Designing a minibinder for a cyanobacterial glutaredoxin

Target glutaredoxin from Cyanophyceae: MKITVVKKMKADGTLCRKSANVIDDLNRLGLVDQIDEFVVAEEHEPTSQGIALALKHNVDAAPFFIVEEGDSTRVYTTYFLFLKEIFNQEVSEDDEIAEIMAQNPDLSFI

Starting binder: SEEAEEEFAAFGLTKEDIEELRRFLNEIFEVMIEELEEAKKSVSEDEEDELDDLFFKTMIRLLRAMIKKIQARRRRRQ

Structure prediction before any mutation:
């Protein structure tokens, strides 16, 4: 199993807040050493490797997570779903739903 | 990078096509990034995240459209 995390870097050379929070959370959980590759999607470099991977996997958000197992590839755009399915972490359904709603604001209701 | 070139090669893009993407987008992205950063100064951190997400989504859509145009041009050359 090969796990790739694609993180978004802003034009000022810093990680976007969601990507930084994911890295911090992986560190807190002691899971960073189980990530095989970290790839950067640079906002100011549209041909960076992270952008190329987003195009390849039909993804328009970052961070996202690529999990390769034998001949199969799974792509997660929701961090809490990635934690739950890949690392068997207990993630509250409310946190997972909140993340999905934040990624898809047209699904929000007043 | 060589890894990025390999990924774009899967779309049928040559190194010259990749440079075309870079040239076309560099000036546009510089303006868009400046406007993004200016807009972020007057909003909350949560709204900054929403602006960053929208910018990334817009960038991906633009790139996808440009790649489709290059692929169409390449098919006509055959």
């Amino acid at each position: 199993m090969k796990i790739t995390v694609v993180k978004k870097m802003k034009a000022d050379g810093t990680l976007c807040r969601k990507s930084a929070n994911v890295i911090d959370d992986l560190n807190r959980l002691g899971l960073v050493d189980q990530i095989d590759e970290f790839v950067v999607a640079e906002e100011h470099e549209p041909t960076s490797q992270g952008i190329a991977l987003a195009l390849k996997h039909n993804v328009d958000a970052a961070p996202f997570f690529i999990v390769e197992e034998g001949d199969s590839t799974r792509v997660y755009t929701t961090y809490f779903l990635f934690l739950k399915e890949i690392f068997n972490q207990e993630v509250s359904e409310d946190d997972e739903i909140a993340e999905i709603m934040a990624q898809n604001p047209d699904l929000s209701f007043i | 990078s060589e890894e990025a070139e390999e990924e774009f090669a899967a779309f049928g893009l040559t190194k010259e096509d990749i440079e075309e993407l870079r040239r076309f987008l560099n000036e546009i992205f510089e303006v868009m990034i400046e406007e993004l950063e200016e807009a972020k100064k007057s909003v909350s951190e949560d709204e900054e995240d929403e602006l960053d997400d929208l910018f990334f989504k817009t960038m991906i859509r633009l790139l996808r459209a440009m790649i489709k145009k290059i692929q169409a041009r390449r098919r006509r050359r055959q």

All structures and binding outcomes here are computed predictions, not measurements.

Step 1. Problem: E3Y changes binder Glu3, which rests on target Gln49 from helix 1, and L36F changes helix 2's Leu36, which grazes target Glu43. Do they weaken predicted binding? Solution: No, it is about unchanged, and the starting design remains the baseline. Tyr3 still meets Gln49 and Phe36 finds no steady partner, so the rings apparently add little.

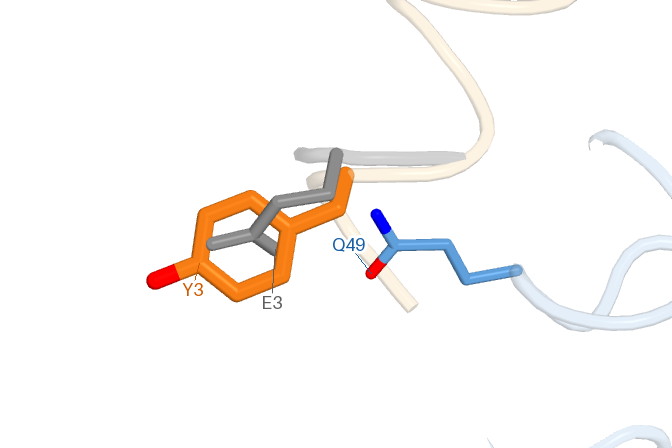
E3Y beside target Gln49, with the old side chain gray, the new one orange and target residues blue. Only one of the repeated predictions is pictured each time, with dashes for its possible hydrogen bonds; the discussion ignores those that don't recur across predictions.

Step 2. Problem: Binder Glu7 lies against target Ala52 and Leu53 and forms a salt bridge with Lys56, while binder Ile33 contacts target Ala11 and His44. How do E7V and I33L alter predicted recognition? Solution: Hardly at all, so the baseline stands. Leu33 keeps its partners, and Val7 packs against Ala52 and Lys56, suggesting the salt bridge is dispensable.

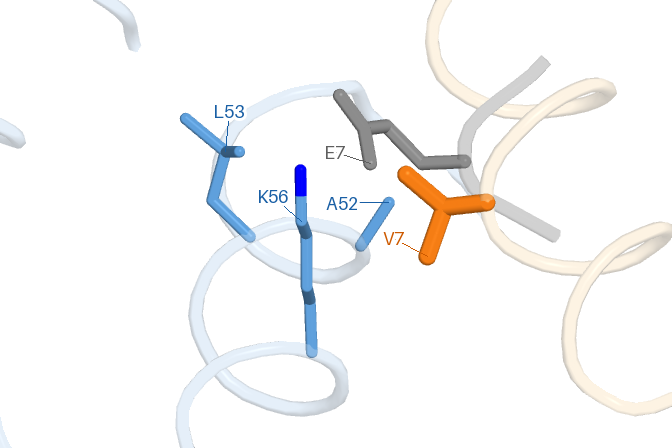
E7V with target Ala52, Leu53 and Lys56.

Step 3. Problem: L25H replaces a helix 2 leucine touching target Pro46, and R74K a helix 3 arginine without steady contact. Is this variant predicted to outperform the baseline? Solution: Yes, and both edits carry forward. His25 packs against target His44 and Pro46 and hydrogen-bonds to the Glu43 backbone, while Lys74 stays unengaged. A ring with polar atoms plausibly suits this loop, although neither edit is tested alone.

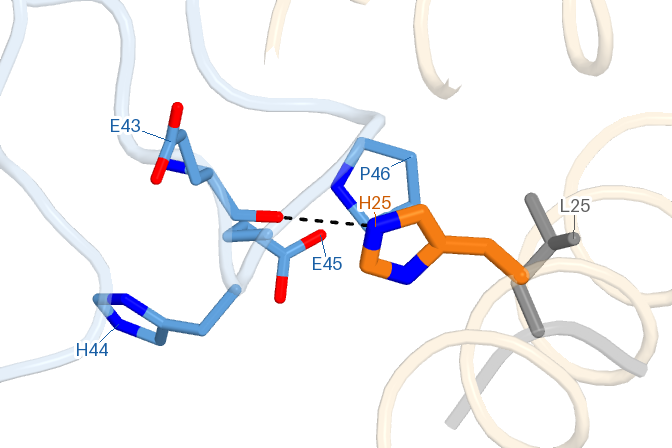
L25H beside the target loop from Glu43 to Pro46.

Step 4. Problem: In binder helix 3, Glu45 pairs with target Arg17, and Arg64 hydrogen-bonds to target Asn58 and the Val59 backbone. Do E45P and R64K weaken modelled binding? Solution: No, it holds about level, and neither is kept. Pro45 only brushes Arg17, which suggests that salt bridge is optional. Lys64 retains the Asn58 bond and leans on target Leu55.

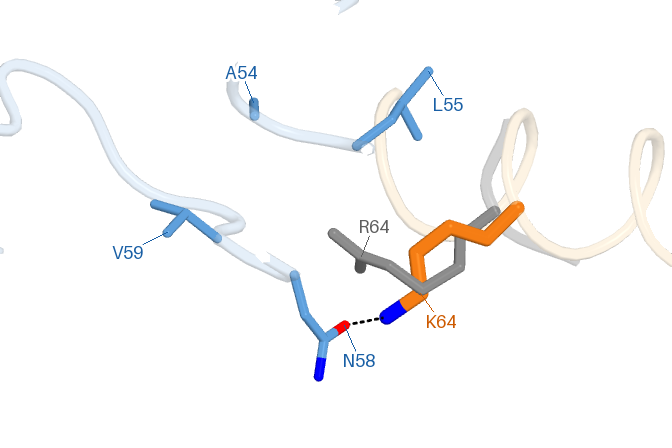
R64K with target Leu55, Asn58 and Val59.

Step 5. Problem: Binder Glu7 meets target Ala52 and Lys56, and neighbouring Phe8 sits against target Thr47, Ala52 and Leu55. How do E7K and F8N alter predicted recognition? Solution: It worsens, and the baseline stands. Neither new residue holds a steady contact. Asparagine probably cannot cover this largely nonpolar patch, and Lys7 may be repelled by Lys56.

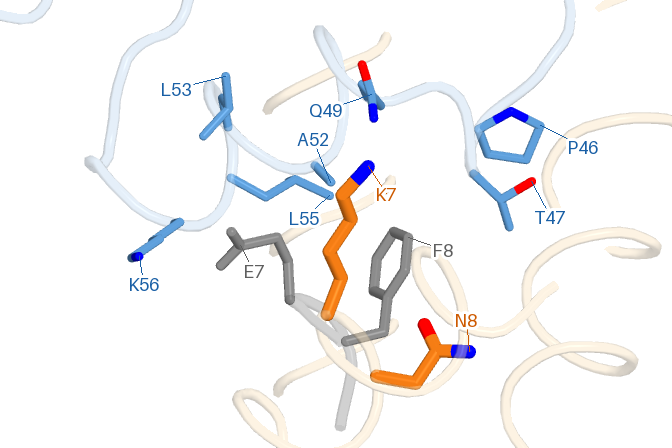
E7K and F8N with target Thr47, Ala52, Leu55 and Lys56.

Step 6. Problem: E3Q changes a binder residue that skims target Gln49. R22E reverses a helix 2 charge that pairs with target Glu45 and lies along Pro46 and Thr47. Is the variant predicted to outperform the baseline? Solution: No, they perform alike, and it is set aside. Gln3 remains marginal. Glu22 faces a like charge but keeps the packing and hydrogen-bonds to Thr47, perhaps compensating.

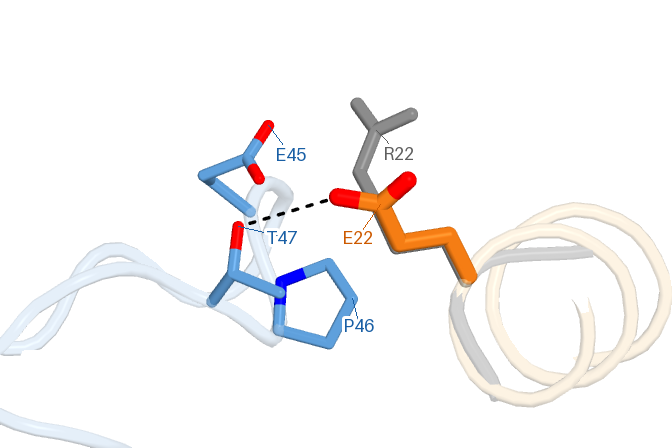
R22E with target Glu45, Pro46 and Thr47.

Step 7. Problem: Binder Glu3 grazes target Gln49, and helix 2's Lys40 sits near the like-charged target Lys10. Do E3T and K40E weaken predicted binding? Solution: No, it is much the same, so the baseline stays. Thr3 has no steady partner and Glu40 forms a salt bridge with Lys10. Binder Phe29 loses its contacts, possibly offsetting any gain.

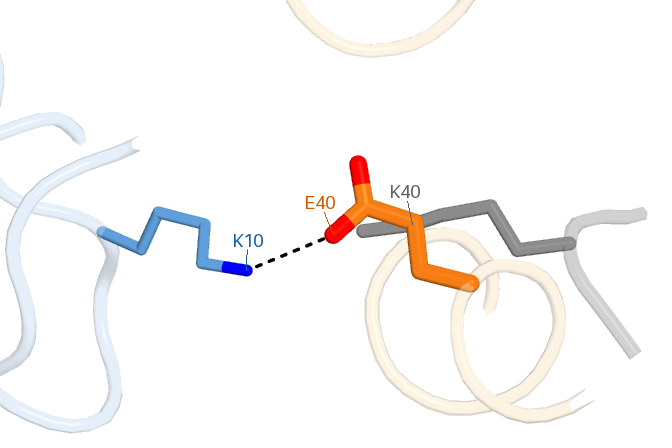
K40E beside target Lys10.

Step 8. Problem: E7A removes the binder's salt bridge to target Lys56, and D53N neutralises a helix 3 aspartate paired with target Lys8 and Lys18. How does predicted recognition change? Solution: Very little, and neither is kept. Ala7 still touches target Ala52 and Lys56, while Asn53 only brushes Lys8. These charge pairs seem to contribute little.

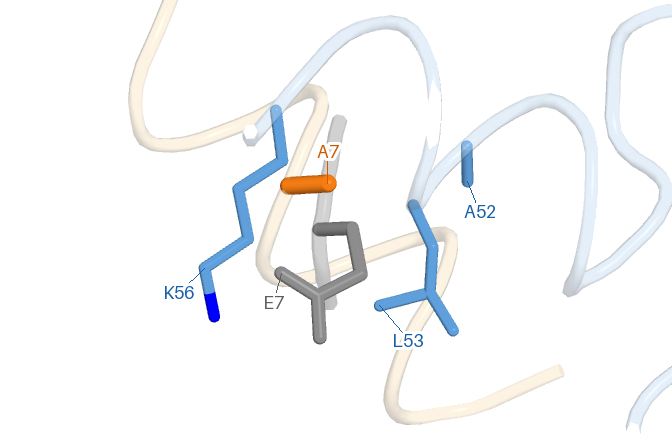
E7A with target Ala52, Leu53 and Lys56.

Step 9. Problem: E3T alters the binder's glancing contact with target Gln49, and F8P replaces the ring on target Thr47, Ala52 and Leu55. Is the variant predicted to outperform the baseline? Solution: No, it underperforms and is dropped. Both positions lose contact, and binder Glu7 loses its salt bridge. Since step 7 tolerates E3T, suspicion falls on proline, which removes the ring and can distort helix 1.

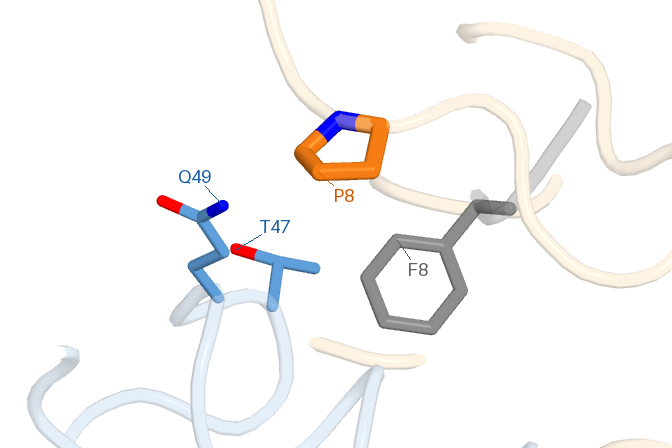
F8P with target Thr47 and Gln49, the old binder laid onto the new pose.

Step 10. Problem: In binder helix 3, Phe56 nestles among target Lys8, Ala41, Glu43, Ile51 and Asp60 to Ala62, while Ile67 touches target Leu55. Do F56D and I67E weaken predicted binding? Solution: Yes, and the baseline stands. Asp56 pairs with Lys8 but sits near negative Glu43 and loses the remaining packing, and Glu67 disengages. A salt bridge seems a poor substitute for nonpolar coverage.

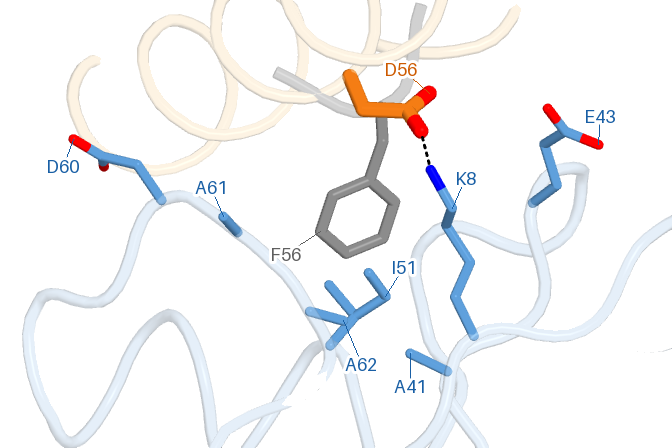
F56D with target Lys8, Ala41, Glu43, Ile51 and Asp60 to Ala62.

Step 11. Problem: Binder Ala4 lightly touches target Thr47 to Gln49 and Ala52, and helix 3's Phe55 rests on target Glu43. How do A4F and F55I alter predicted recognition? Solution: It worsens, so both are discarded. Phe4 packs against target Ser48, but Ile55 barely reaches Glu43, and binder Phe56 loses that contact too. Crowding at position 4 or the missing ring at 55 could be responsible.

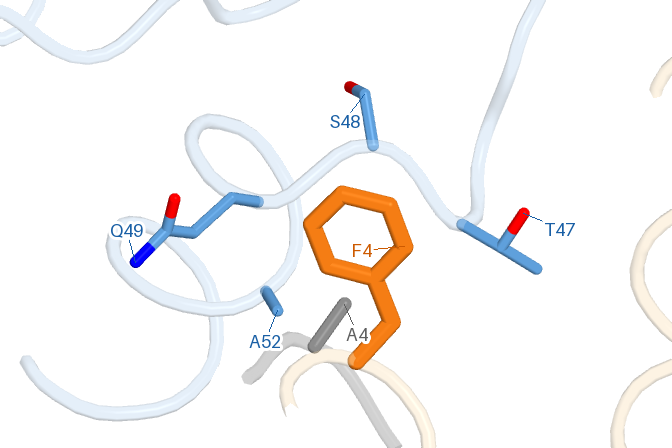
A4F with target Thr47, Ser48, Gln49 and Ala52.

Step 12. Problem: K15E changes a helix 2 lysine without steady contact, and R64L replaces the arginine bonded to target Asn58 and Val59. Is the variant predicted to outperform the baseline? Solution: Yes, and it becomes the baseline. Glu15 stays unengaged, while Leu64 and binder Ile60 settle against target Leu55. Nonpolar packing may outweigh the lost hydrogen bonds, though the charge reversal could also contribute.

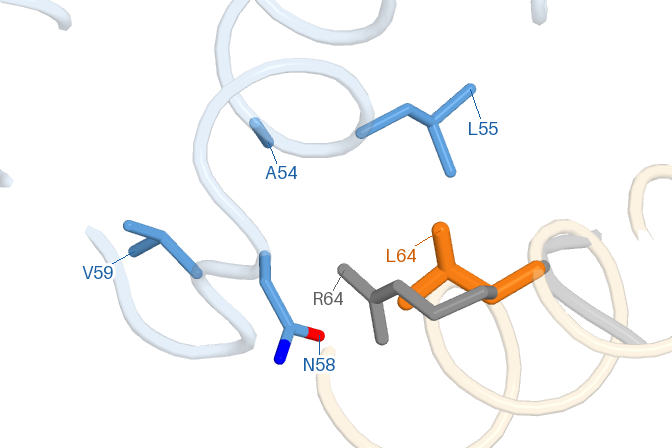
R64L with target Leu55, Asn58 and Val59.

Step 13. Problem: Binder Phe29, in helix 2, covers target Ala11, Glu43 and His44, and Leu64 contacts target Leu55. Do F29N and L64N weaken modelled binding? Solution: Yes, and neither is kept. Asn29 hydrogen-bonds to the Glu43 backbone but loses the packing, while Asn64 scarcely reaches Leu55. Short polar side chains probably cover too little at one or both sites.

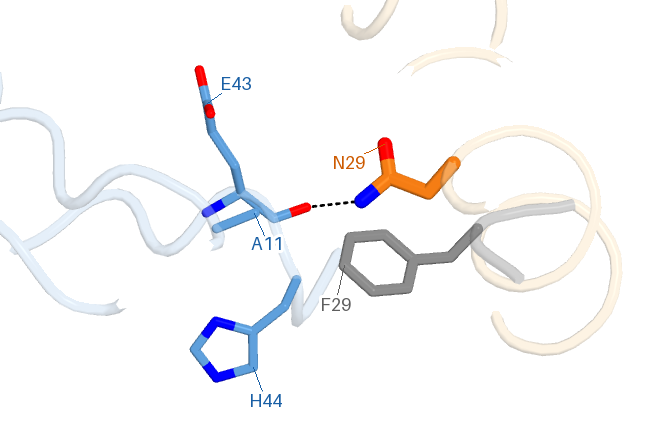
F29N with target Ala11, Glu43 and His44.

Step 14. Problem: F8W enlarges the binder's ring on target Thr47, Ala52 and Leu55, and D53N neutralises the partner of target Lys18. How does predicted recognition change? Solution: It worsens, and the baseline stands. Trp8 keeps the same partners, while Asn53 loses the salt bridge. Step 8 tolerates D53N on an earlier baseline, so tryptophan may fit poorly, though its contacts do not show why.

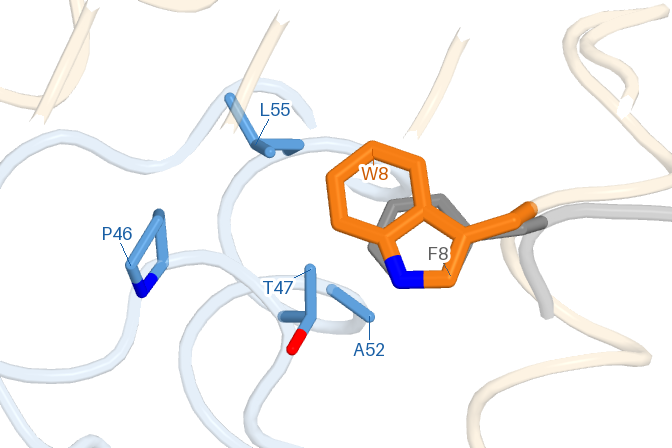
F8W with target Pro46, Thr47, Ala52 and Leu55.

Step 15. Problem: Helix 1's Phe11 lies on target Leu55 and Lys56, and helix 3's Met59 on target Glu43. Is the F11M and M59L variant predicted to outperform the baseline? Solution: Yes, and both edits carry forward. Each keeps its partners, while binder Glu7 and Arg22 gain hydrogen bonds to target Gln49 and Thr47, respectively. The helices may seat better, but the credit cannot be divided.

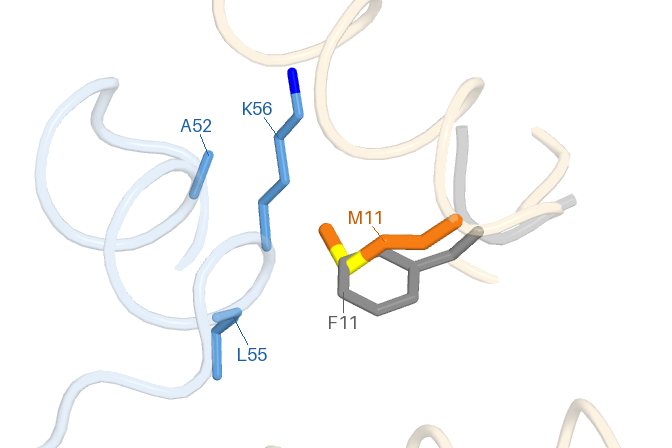
F11M with target Ala52, Leu55 and Lys56.

Step 16. Problem: In binder helix 3, Asp49 pairs with target Arg17 and Phe55 rests on target Glu43. Do D49E and F55Q weaken predicted binding? Solution: Yes, so both are dropped. Glu49 preserves the salt bridge, and Gln55 trades packing for a hydrogen bond to Glu43. Together with step 11, this hints that position 55 prefers its ring.

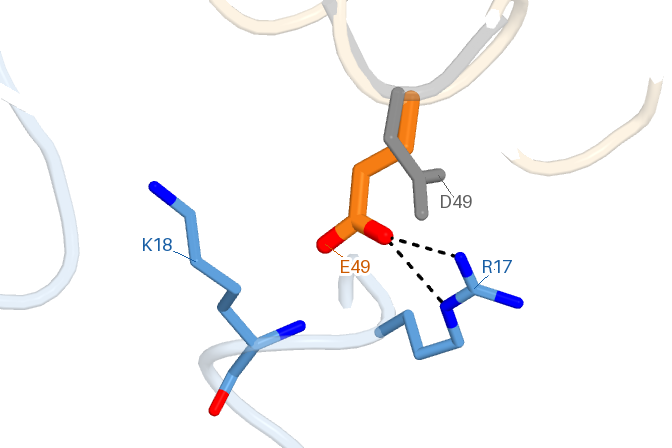
D49E with target Arg17 and Lys18.

Step 17. Problem: Binder Glu7 bonds to target Gln49 and Lys56 and touches Ala52 and Leu53, while Leu64 meets target Leu55 and Asn58. How do E7I and L64K alter predicted recognition? Solution: It is about unchanged, and the baseline stays. Ile7 keeps the packing without the polar bonds. Lys64 still reaches Leu55, so its long carbon chain may stand in for leucine.

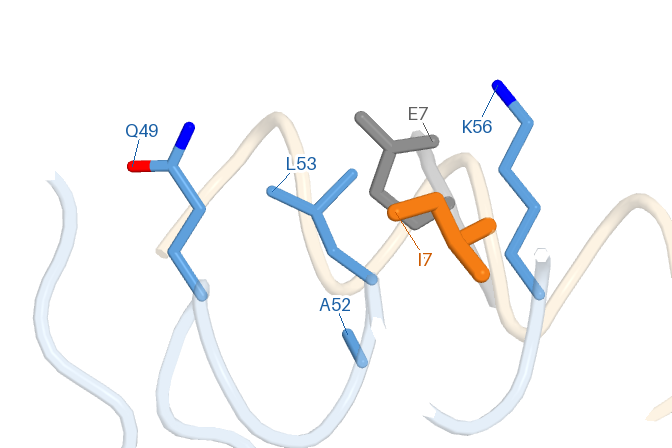
E7I with target Gln49, Ala52, Leu53 and Lys56.

Step 18. Problem: In binder helix 2, N26A changes a residue without steady contact, and I33L one touching target Ala11. Is the variant predicted to outperform the baseline? Solution: No, they perform alike, and it is set aside. Ala26 stays unengaged and Leu33 keeps Ala11, so either aliphatic shape seems adequate.

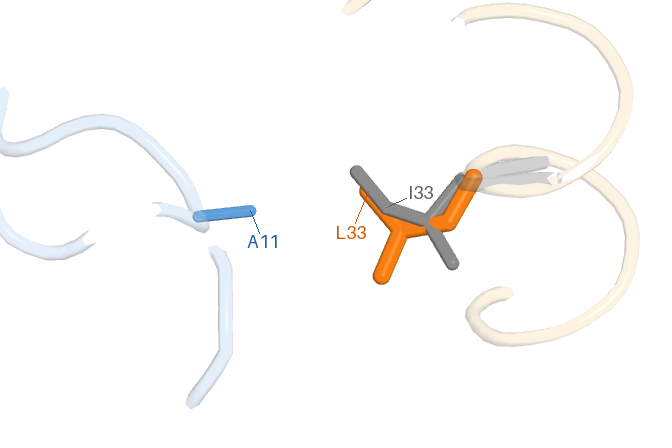
I33L beside target Ala11.

Step 19. Problem: Binder Glu3 skims target Gln49, and helix 3's Asp52 has a backbone hydrogen bond with target Lys8 and a salt bridge with Lys10. Do E3D and D52E weaken predicted binding? Solution: No, it is about the same, and neither is kept. Asp3 stays marginal. Glu52 loses the salt bridge and nears target Glu43, but retains the backbone bond and Lys10 packing, which may suffice.

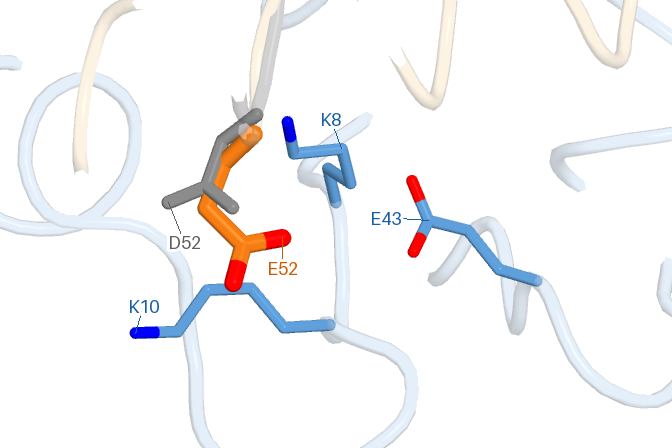
D52E with target Lys8, Lys10 and Glu43.

The best design comes from step 15 and carries F11M, K15E, L25H, M59L, R64L and R74K. It is predicted to bind far better than the start, with a confidently modelled interface.

Final binder: SEEAEEEFAAMGLTEEDIEELRRFHNEIFEVMIEELEEAKKSVSEDEEDELDDLFFKTLIRLLLAMIKKIQARKRRRQ

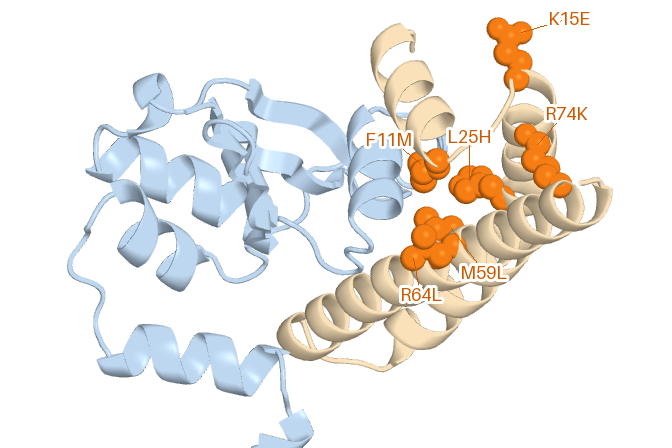
The final complex, with the target pale blue, the binder pale orange and side chains that differ from the start as orange spheres.

The predictions favor close packing, although paired edits leave individual contributions uncertain. On the binder, they favor Phe8 against target Thr47, Ala52 and Leu55, and Phe56 between target Lys8, Glu43 and Asp60 to Ala62. Target Leu55 suits a nonpolar surround of binder Met11, Ile60, Leu63, Leu64 and Ile67, though lysine is tolerated at 64. Along the target's Glu43 to Pro46 loop, the preferred set is binder His25 with its hydrogen bond, Phe29, Phe55 and Leu59.

Binder positions 3, 7, 22, 40, 45 and 52 accept substitutions, and making or breaking their salt bridges generally changes predicted binding little. The predictions argue against replacing the phenylalanines at 8, 29, 55 or 56 with polar or smaller residues, and more tentatively against tryptophan at 8, bulk at 4, lysine at 7, asparagine at 64 and negative charge at 67.